Scientist: The target is the Type I restriction enzyme R protein N-terminal domain-containing protein from Humitalea rosea.

Its sequence, possibly a single domain, is: MSRISTPPGAAGPGPLHAALRQVAASIARLRADGGQVLEEDTKRILITPTIEALGWDHIAEIRNQYRHNRRDNPVDYALFLNRSPVLYVEAKPLGGSLDDRKWIVQTLNYANAAGVDWCVLTNGAESRRRMQSTDDLFALGRLAAGTTLTIRGREDFAAWVLDGQTVEFKGERLSFNDWGQRVTGWTSIRIYTMACLPDGRTLDQFRDKAEAASTTP

The starting minibinder is: SELEDLKLYAEAVRELNEIMDRARRKEILEDHPDDDEKEKLLEEAKETAEAIEKAIAELAEEFEEEEEEE

The two are predicted to dock like this:
């Protein structure tokens, strides 16, 4: 279950506004103090209150220091809907750079293994999206209707894109994940690492084009 | 300046809101609800996204008023 604070239907300030105001004021105060801000303080003062203000339940939907596999380094925040992880958020200290290439590769690998569509890197005051869903790719014109996709290792089971959410496979309209599950027989699939474009790139490699083209820190 | 910090934070919250809205919509569609339930859930997601945008706008307006008084 995901919801924000229960504002009435009327226009006007409410708990959401108050929470965001407090975080914004904290950013200004921390920067005015001029000292180095630790990552843990950034999480406590800025990031966690923001995520909660945006309607994520701190018991059911937010998991801190989350590992999908025991061998993984923990992700600072994993956000859940219907018991499934849907978004990973990594923190840096306030003022820290959001262009760290090493973090991008590590977090993307963890997200792909867990079937998570989106990753965000934030220092509490800025956020950078590091992954785009197929719906994002389609809306941006990067993934077009009619594009043929295959599943890695099962290239005989091709589908083609109908829109940002669905493909056509053997005359049937399926979500990207449903198609992948149908082809593999798996109960879950890392569709972005398993689906390939005609040029051989996985959707994961394709959607990270801006990061792959930029080596700027 | 406090206004510059607010603008940066507003953009960060908008980025998170866009991602979260897309995640919620994808989950609704993948659960394959009936048409009435789907319409209700998508409208709730839209209302949530709009409420967040409104809160950001109101905060920026109030912050500018506070600076003007001081």
């Amino acid at each position: 279950m995901s919801r924000i604070s229960t504002p009435p239907g009327a226009a006007g300030p409410g708990p959401l506004h108050a929470a965001l105001r407090q975080v914004a004021a904290s950013i200004a105060r921390l920067r005015a103090d001029g000292g180095q801000v630790l990552e843990e303080d950034t999480k406590r003062i800025l990031i966690t209150p923001t995520i909660e203000a945006l309607g994520w339940d701190h018991i059911a939907e937010i998991r801190n220091q989350y590992r999908h596999n025991r061998r993984d380094n923990p992700v600072d925040y994993a956000l859940f809907l219907n018991r499934s992880p849907v978004l990973y958020v990594e923190a840096k200290p306030l003022g820290g750079s959001l262009d760290d290439r090493k973090w991008i590769v590590q977090t993307l690998n963890y997200a792909n293994a867990a079937g998570v569509d989106w990753c965000v890197l934030t220092n509490g005051a800025e956020s950078r999206r590091r992954m785009q869903s197929t719906d994002d790719l389609f809306a941006l014109g990067r993934l077009a209707a009619g594009t043929t996709l295959t599943i890695r290792g099962r290239e005989d089971f091709a589908a083609w894109v109908l829109d940002g959410q669905t493909v056509e496979f053997k005359g049937e309209r399926l979500s990207f994940n449903d198609w992948g599950q149908r082809v593999t027989g798996w109960t879950s699939i890392r569709i972005y690492t398993m689906a390939c474009l005609p040029d051989g790139r996985t959707l994961d490699q394709f959607r990270d084009k801006a990061e792959a083209a930029s080596t700027t820190p | 300046s406090e206004l510059e910090d607010l603008k940066l934070y507003a953009e960060a919250v908008r980025e998170l809101n866009e991602i979260m809205d897309r995640a919620r919509r994808k989950e609704i569609l993948e659960d394959h609800p009936d048409d009435d339930e789907k319409e209700k859930l998508l409208e709730e997601a839209k209302e949530t996204a709009e409420a967040i945008e409104k809160a950001i706008a109101e905060l920026a307006e109030e912050f500018e008023e506070e600076e003007e008084e001081e």

Colleague: Every structure and binding outcome here is a computational prediction, not a measurement.

Scientist: The first variant changes the binder from Y to F at position 9 and I to V at position 19. Y9 lies against target L20, V23, A24 and I27 and hydrogen-bonds to T50, while I19 touches target L87, W118, V120 and R129. What happens?

Colleague: It comes out about level in the prediction, so the start remains the working design. F9 keeps the nonpolar contacts without the hydrogen bond, and V19 loses target V120. The ring at position 9 seems to matter more than its hydroxyl.

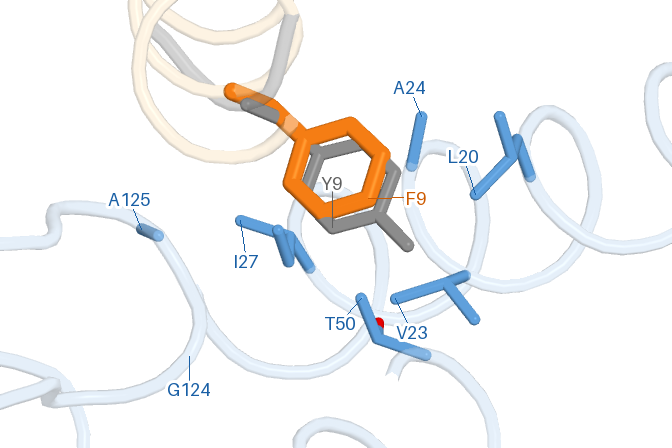
Y to F at binder position 9, with the old side chain gray, the new one orange, and target residues including L20, V23, I27 and T50 blue. Here and below, any dashes link polar atoms that lie close in one sampled model; the text counts only contacts that most of the models share.

Scientist: What about Y to R at position 9, with E to N at position 66? Binder E66 forms a salt bridge with target R21.

Colleague: That is expected to hurt greatly. The binder can't be placed reliably, so there are no new contacts to interpret. Charged arginine may be a poor match for the nonpolar patch the ring covered.

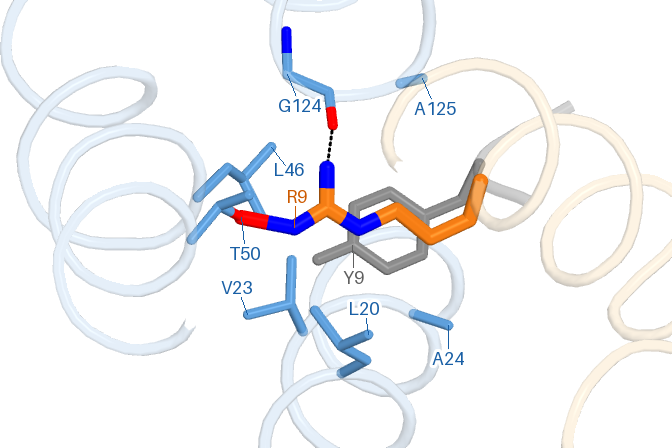
Y to R at binder position 9, with target L20, V23, A24 and T50.

Scientist: Take D to Q at position 5 and R to K at position 24. D5 touches target I27 and pairs with R31. R24 rests against target W56 and L81 and hydrogen-bonds to the L54 backbone.

Colleague: Predicted binding hardly changes, and neither swap is kept. Q5 merely touches target R31, and K24 only target L81, which suggests the lost polar bonds are dispensable.

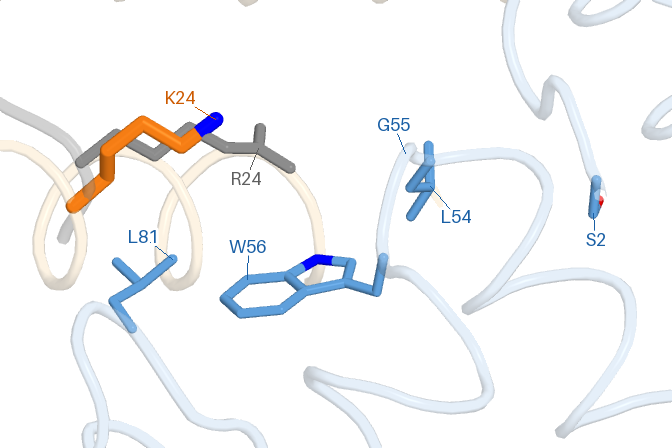
R to K at binder position 24, with target L54, W56 and L81.

Scientist: And M to Y at position 20, with R to Y at position 24? M20 sits among target L54, W56 and L87.

Colleague: The pair comes out far behind in the prediction. Both tyrosines touch target R3 and L81, and Y20 retains target W56, but neither reaches L54 or L87. Two bulky rings may be too much for this part of the surface.

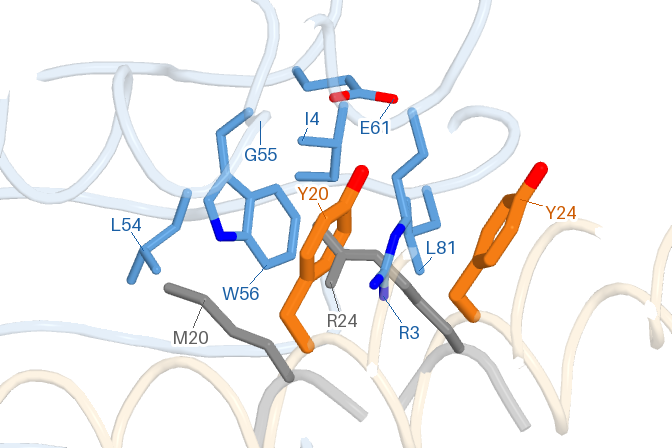
M to Y at binder position 20 and R to Y at position 24, with target R3, L54, W56 and L81.

Scientist: How do E to L at position 27 and L to S at position 59 fare? E27 touches target L81, and L59 lies across target H17, L20 and R21.

Colleague: They underperform in silico. L27 adds contact with target N82, but S59 only grazes the leucine's former partners. Losing that nonpolar cover is a plausible cause, though the swaps aren't separated.

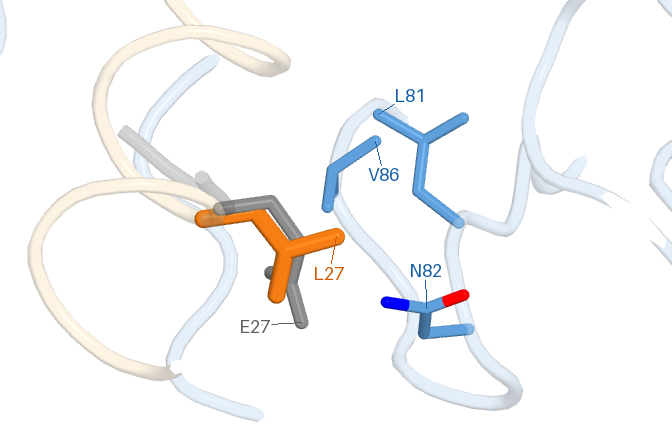
E to L at binder position 27, with target L81, N82 and V86.

Scientist: Consider A to D at position 23 and A to V at position 51. A23 sits against target V86 and W118, while A51 just brushes target L16.

Colleague: This is predicted to diminish binding sharply. D23 keeps only target V86, V51 remains peripheral, and binder L59 loses target H17 and L20. A carboxylate probably pays heavily for giving up water in such nonpolar surroundings.

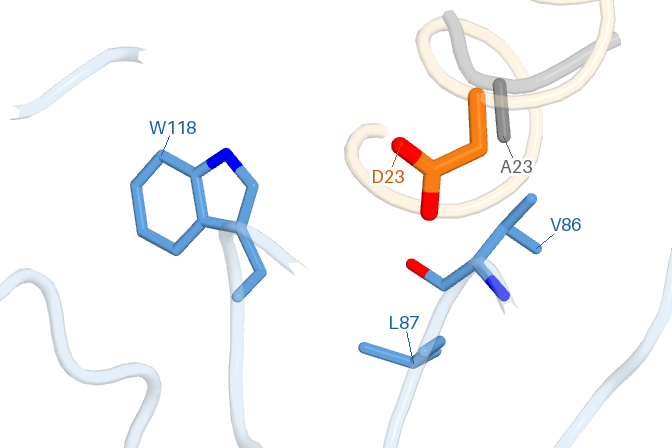
A to D at binder position 23, with target V86, L87 and W118.

Scientist: What if I to V at position 19 returns, alongside I to V at position 52? I52 touches target L16 and L54.

Colleague: That comes out ahead in the prediction and becomes the working design. Both valines keep the isoleucines' partners. Binder Y9 gains a backbone hydrogen bond with target A125, and binder A12 meets target S127, although binder E18 and E66 lose salt bridges. Smaller side chains may let the helices settle differently, but V19 brought no gain when paired with F9, so the credit goes to the combination.

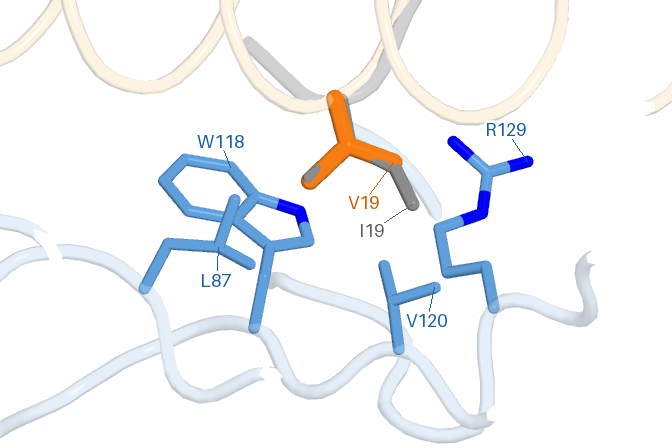
I to V at binder position 19, with target L87, W118, V120 and R129.

Scientist: From there, what about E to Y at position 27 and E to T at position 44? E27 touches target L81, and E44 has no lasting contact.

Colleague: It's roughly a tie in silico, and neither carries forward. Y27 adds target S84 and a hydrogen bond to N82, while binder D31 loses its own bond to that asparagine. Those changes may cancel. T44 stays uninvolved.

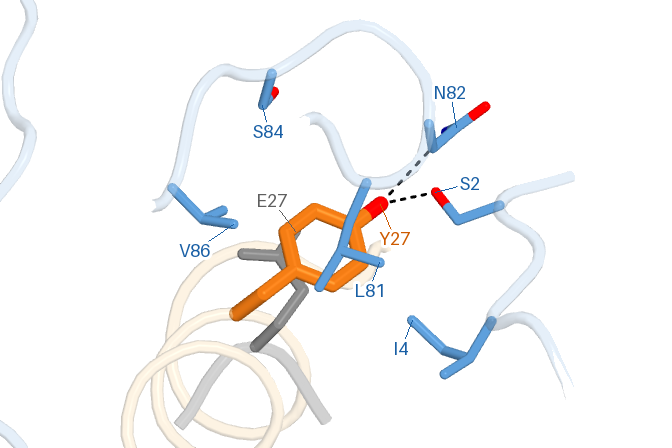
E to Y at binder position 27, with target L81, N82 and S84.

Scientist: Next is Y to V at position 9, with E to Y at position 30. Y9 still covers its patch on the target, which binder E30 doesn't steadily reach.

Colleague: The variant underperforms badly in silico. V9 touches only target A24 and I27, losing L20, V23 and the hydrogen bonds, and Y30 finds no partner. Valine looks too short to replace the ring.

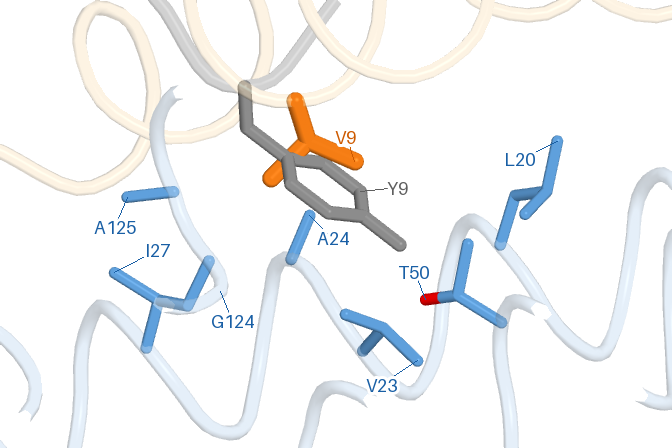
Y to V at binder position 9, with target L20, V23, A24 and I27.

Scientist: And Y to R at position 9 again, now with R to K at position 22? R22 leans on target W118, close to the like charge of target R129.

Colleague: It falls far behind in the prediction. K22 keeps the same neighbours, whereas R9 retains only target A24 and I27. With both R9 variants faring poorly, position 9 is the likelier cause.

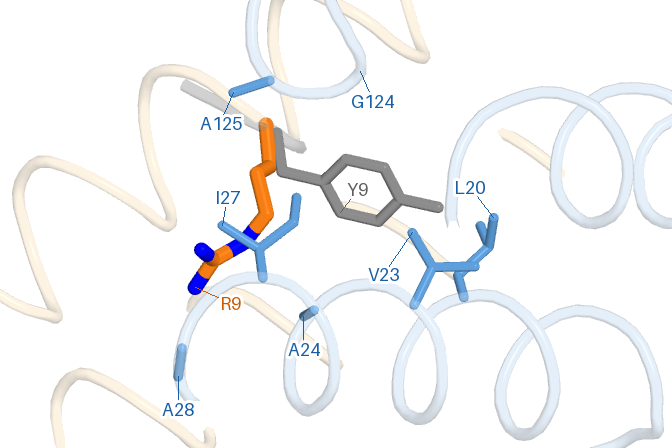
Y to R at binder position 9, with target L20, V23, A24 and I27.

Scientist: This variant has L to G at position 6, I to F at position 28 and E to K at position 62. L6 grazes target A24, I28 touches target I4, and E62 pairs with target R21.

Colleague: Together they are expected to hurt a great deal. G6 and F28 make no lasting contact, and K62 touches target R21 without a salt bridge. Glycine may loosen the binder's first helix, but the three effects can't be untangled.

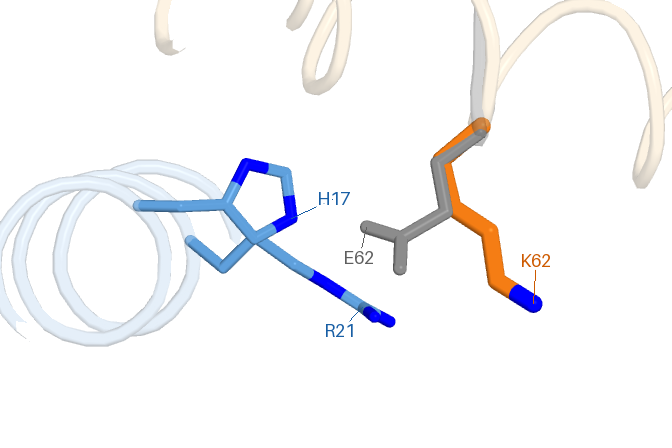
E to K at binder position 62, with target H17 and R21.

Scientist: What of A to L at position 23, D to S at position 31 and T to F at position 48? A23 touches target V86 and W118, D31 hydrogen-bonds to target N82, and T48 meets target P7.

Colleague: They are predicted to boost binding, and all three join the working design. L23 contacts target V86 and L87, F48 reaches target L54, and S31 has no steady partner. Fuller nonpolar packing probably outweighs the lost hydrogen bond, though no single swap can claim the gain.

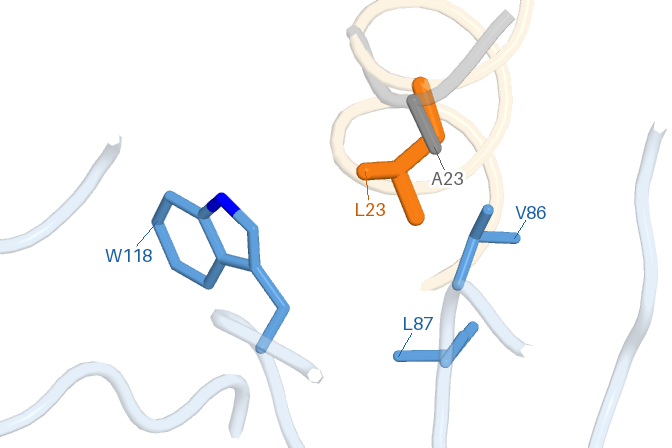
A to L at binder position 23, with target V86, L87 and W118.

Scientist: How about Y to H at position 9 and R to Q at position 22? Y9 has its usual side-chain partners, and R22 touches target W118 and now pairs with D208.

Colleague: That comes out behind in the prediction. H9 keeps target V23, A24 and I27 but loses L20 and the T50 bond. Q22 loses the salt bridge and only skims target W118. Either the smaller, more polar ring or the glutamine could be responsible.

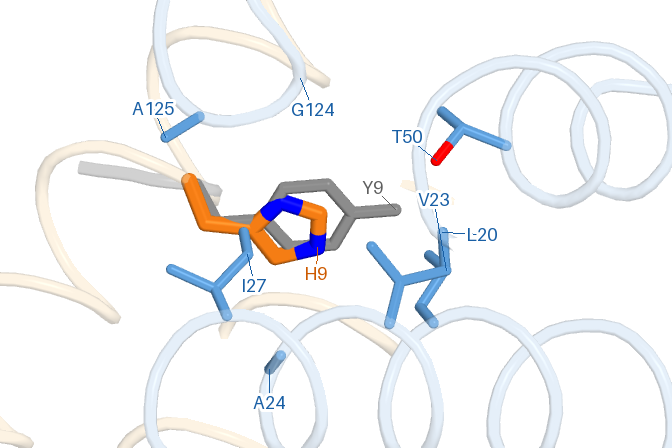
Y to H at binder position 9, with target L20, V23, I27 and T50.

Scientist: And Y to W at position 9, with E to R at position 27? E27 now touches target L81 and hydrogen-bonds to N82.

Colleague: Expected binding is about the same, so the working design stands. W9 covers target L20, V23, A24 and I27, and R27 hydrogen-bonds to the target's L81 backbone. As with phenylalanine, a large, mostly nonpolar ring seems sufficient at position 9.

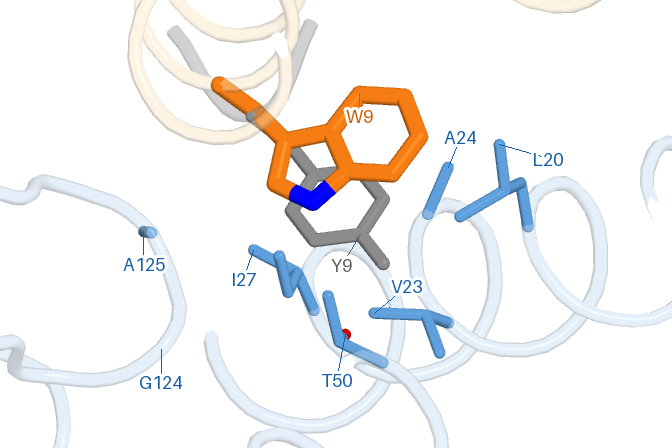
Y to W at binder position 9, with target L20, V23, A24 and I27.

Scientist: Take L to Q at position 8 and M to H at position 20. L8 brushes target A125, and M20 nestles among target I51, L54, W56 and L87.

Colleague: This variant outperforms the working design in silico and replaces it. Q8 lies against target A125 and E126 and hydrogen-bonds to R31 and E126. H20 keeps target W56 and bonds to the L54 backbone, contacts that binder R24 gives up. The new polar bonds may explain the gain, and histidine may fit where tyrosine was too bulky, but neither swap appears alone.

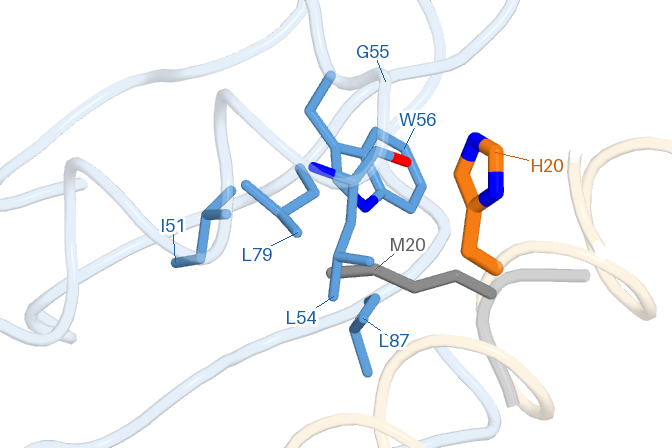
M to H at binder position 20, with target I51, L54, W56 and L87.

Scientist: What about D to Y at position 5 and E to Y at position 62? D5 touches target I27 and pairs with R31. E62 hydrogen-bonds to target H17 and pairs with R21.

Colleague: The swaps are predicted to diminish binding. Y5 rests on target R31 and Y62 on target R21, without the polar bonds. Losing both acids, or accommodating two rings, may be the cost, since glutamine was tolerated at position 5.

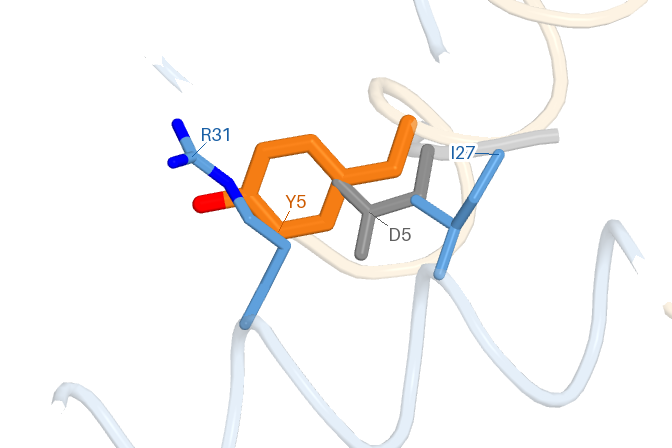
D to Y at binder position 5, with the old binder overlaid on the new pose beside target I27 and R31.

Scientist: And L to F at position 6, with E to R at position 62? L6 grazes target A24, and E62 still engages target H17 and R21.

Colleague: They finish about even in the prediction and aren't adopted. F6 sits against target A24, while R62 lies beside target R21 despite their like charges. Better packing might offset the repulsion, or that salt bridge may matter little.

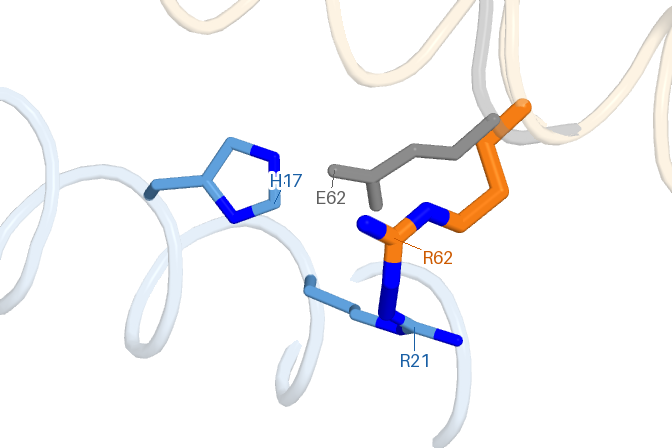
E to R at binder position 62, with target H17 and R21.

Scientist: Which design is best overall?

Colleague: The working design carrying Q8, V19, H20, L23, S31, F48 and V52. It comes out far ahead of the start in the prediction, with a confidently modelled interface.

Its sequence is: SELEDLKQYAEAVRELNEVHDRLRRKEILESHPDDDEKEKLLEEAKEFAEAVEKAIAELAEEFEEEEEEE

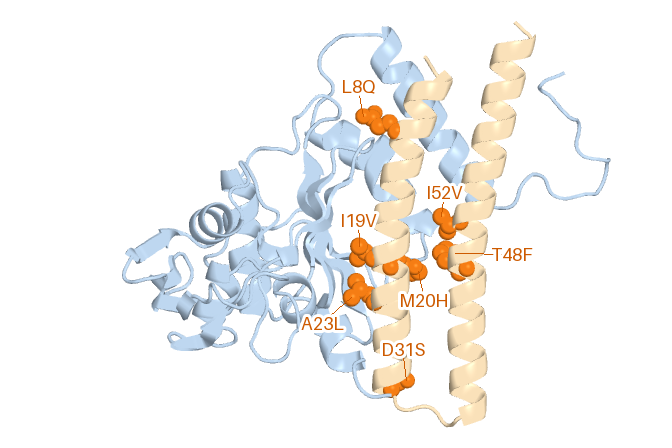
The whole final complex, with the target pale blue, the binder pale orange, and side chains that differ from the start as orange spheres.

Scientist: So what does this target want from a binder?

Colleague: The predictions most clearly favor a large aromatic at binder position 9, spanning target L20, V23, A24 and I27. Tyrosine, phenylalanine and tryptophan all serve. They also favor a nonpolar face, with binder V13, L16, F48 and V52 around target L54, binder V19 and L23 against target L87, and binder L59 over target L20. Valine is enough at 19 and 52, while 23 and 48 have room for more bulk. Hydrogen-bonding side chains appear to suit position 8, beside target R31 and E126, and position 20, beside the target's L54 backbone. Individual salt bridges seem more negotiable.

Because the swaps come in groups, the warnings are inferences. The predictions argue against small or charged residues at 9, and perhaps histidine there. They also disfavor an acid at 23, serine at 59, glycine at 6, and paired tyrosines at 20 and 24 or at 5 and 62.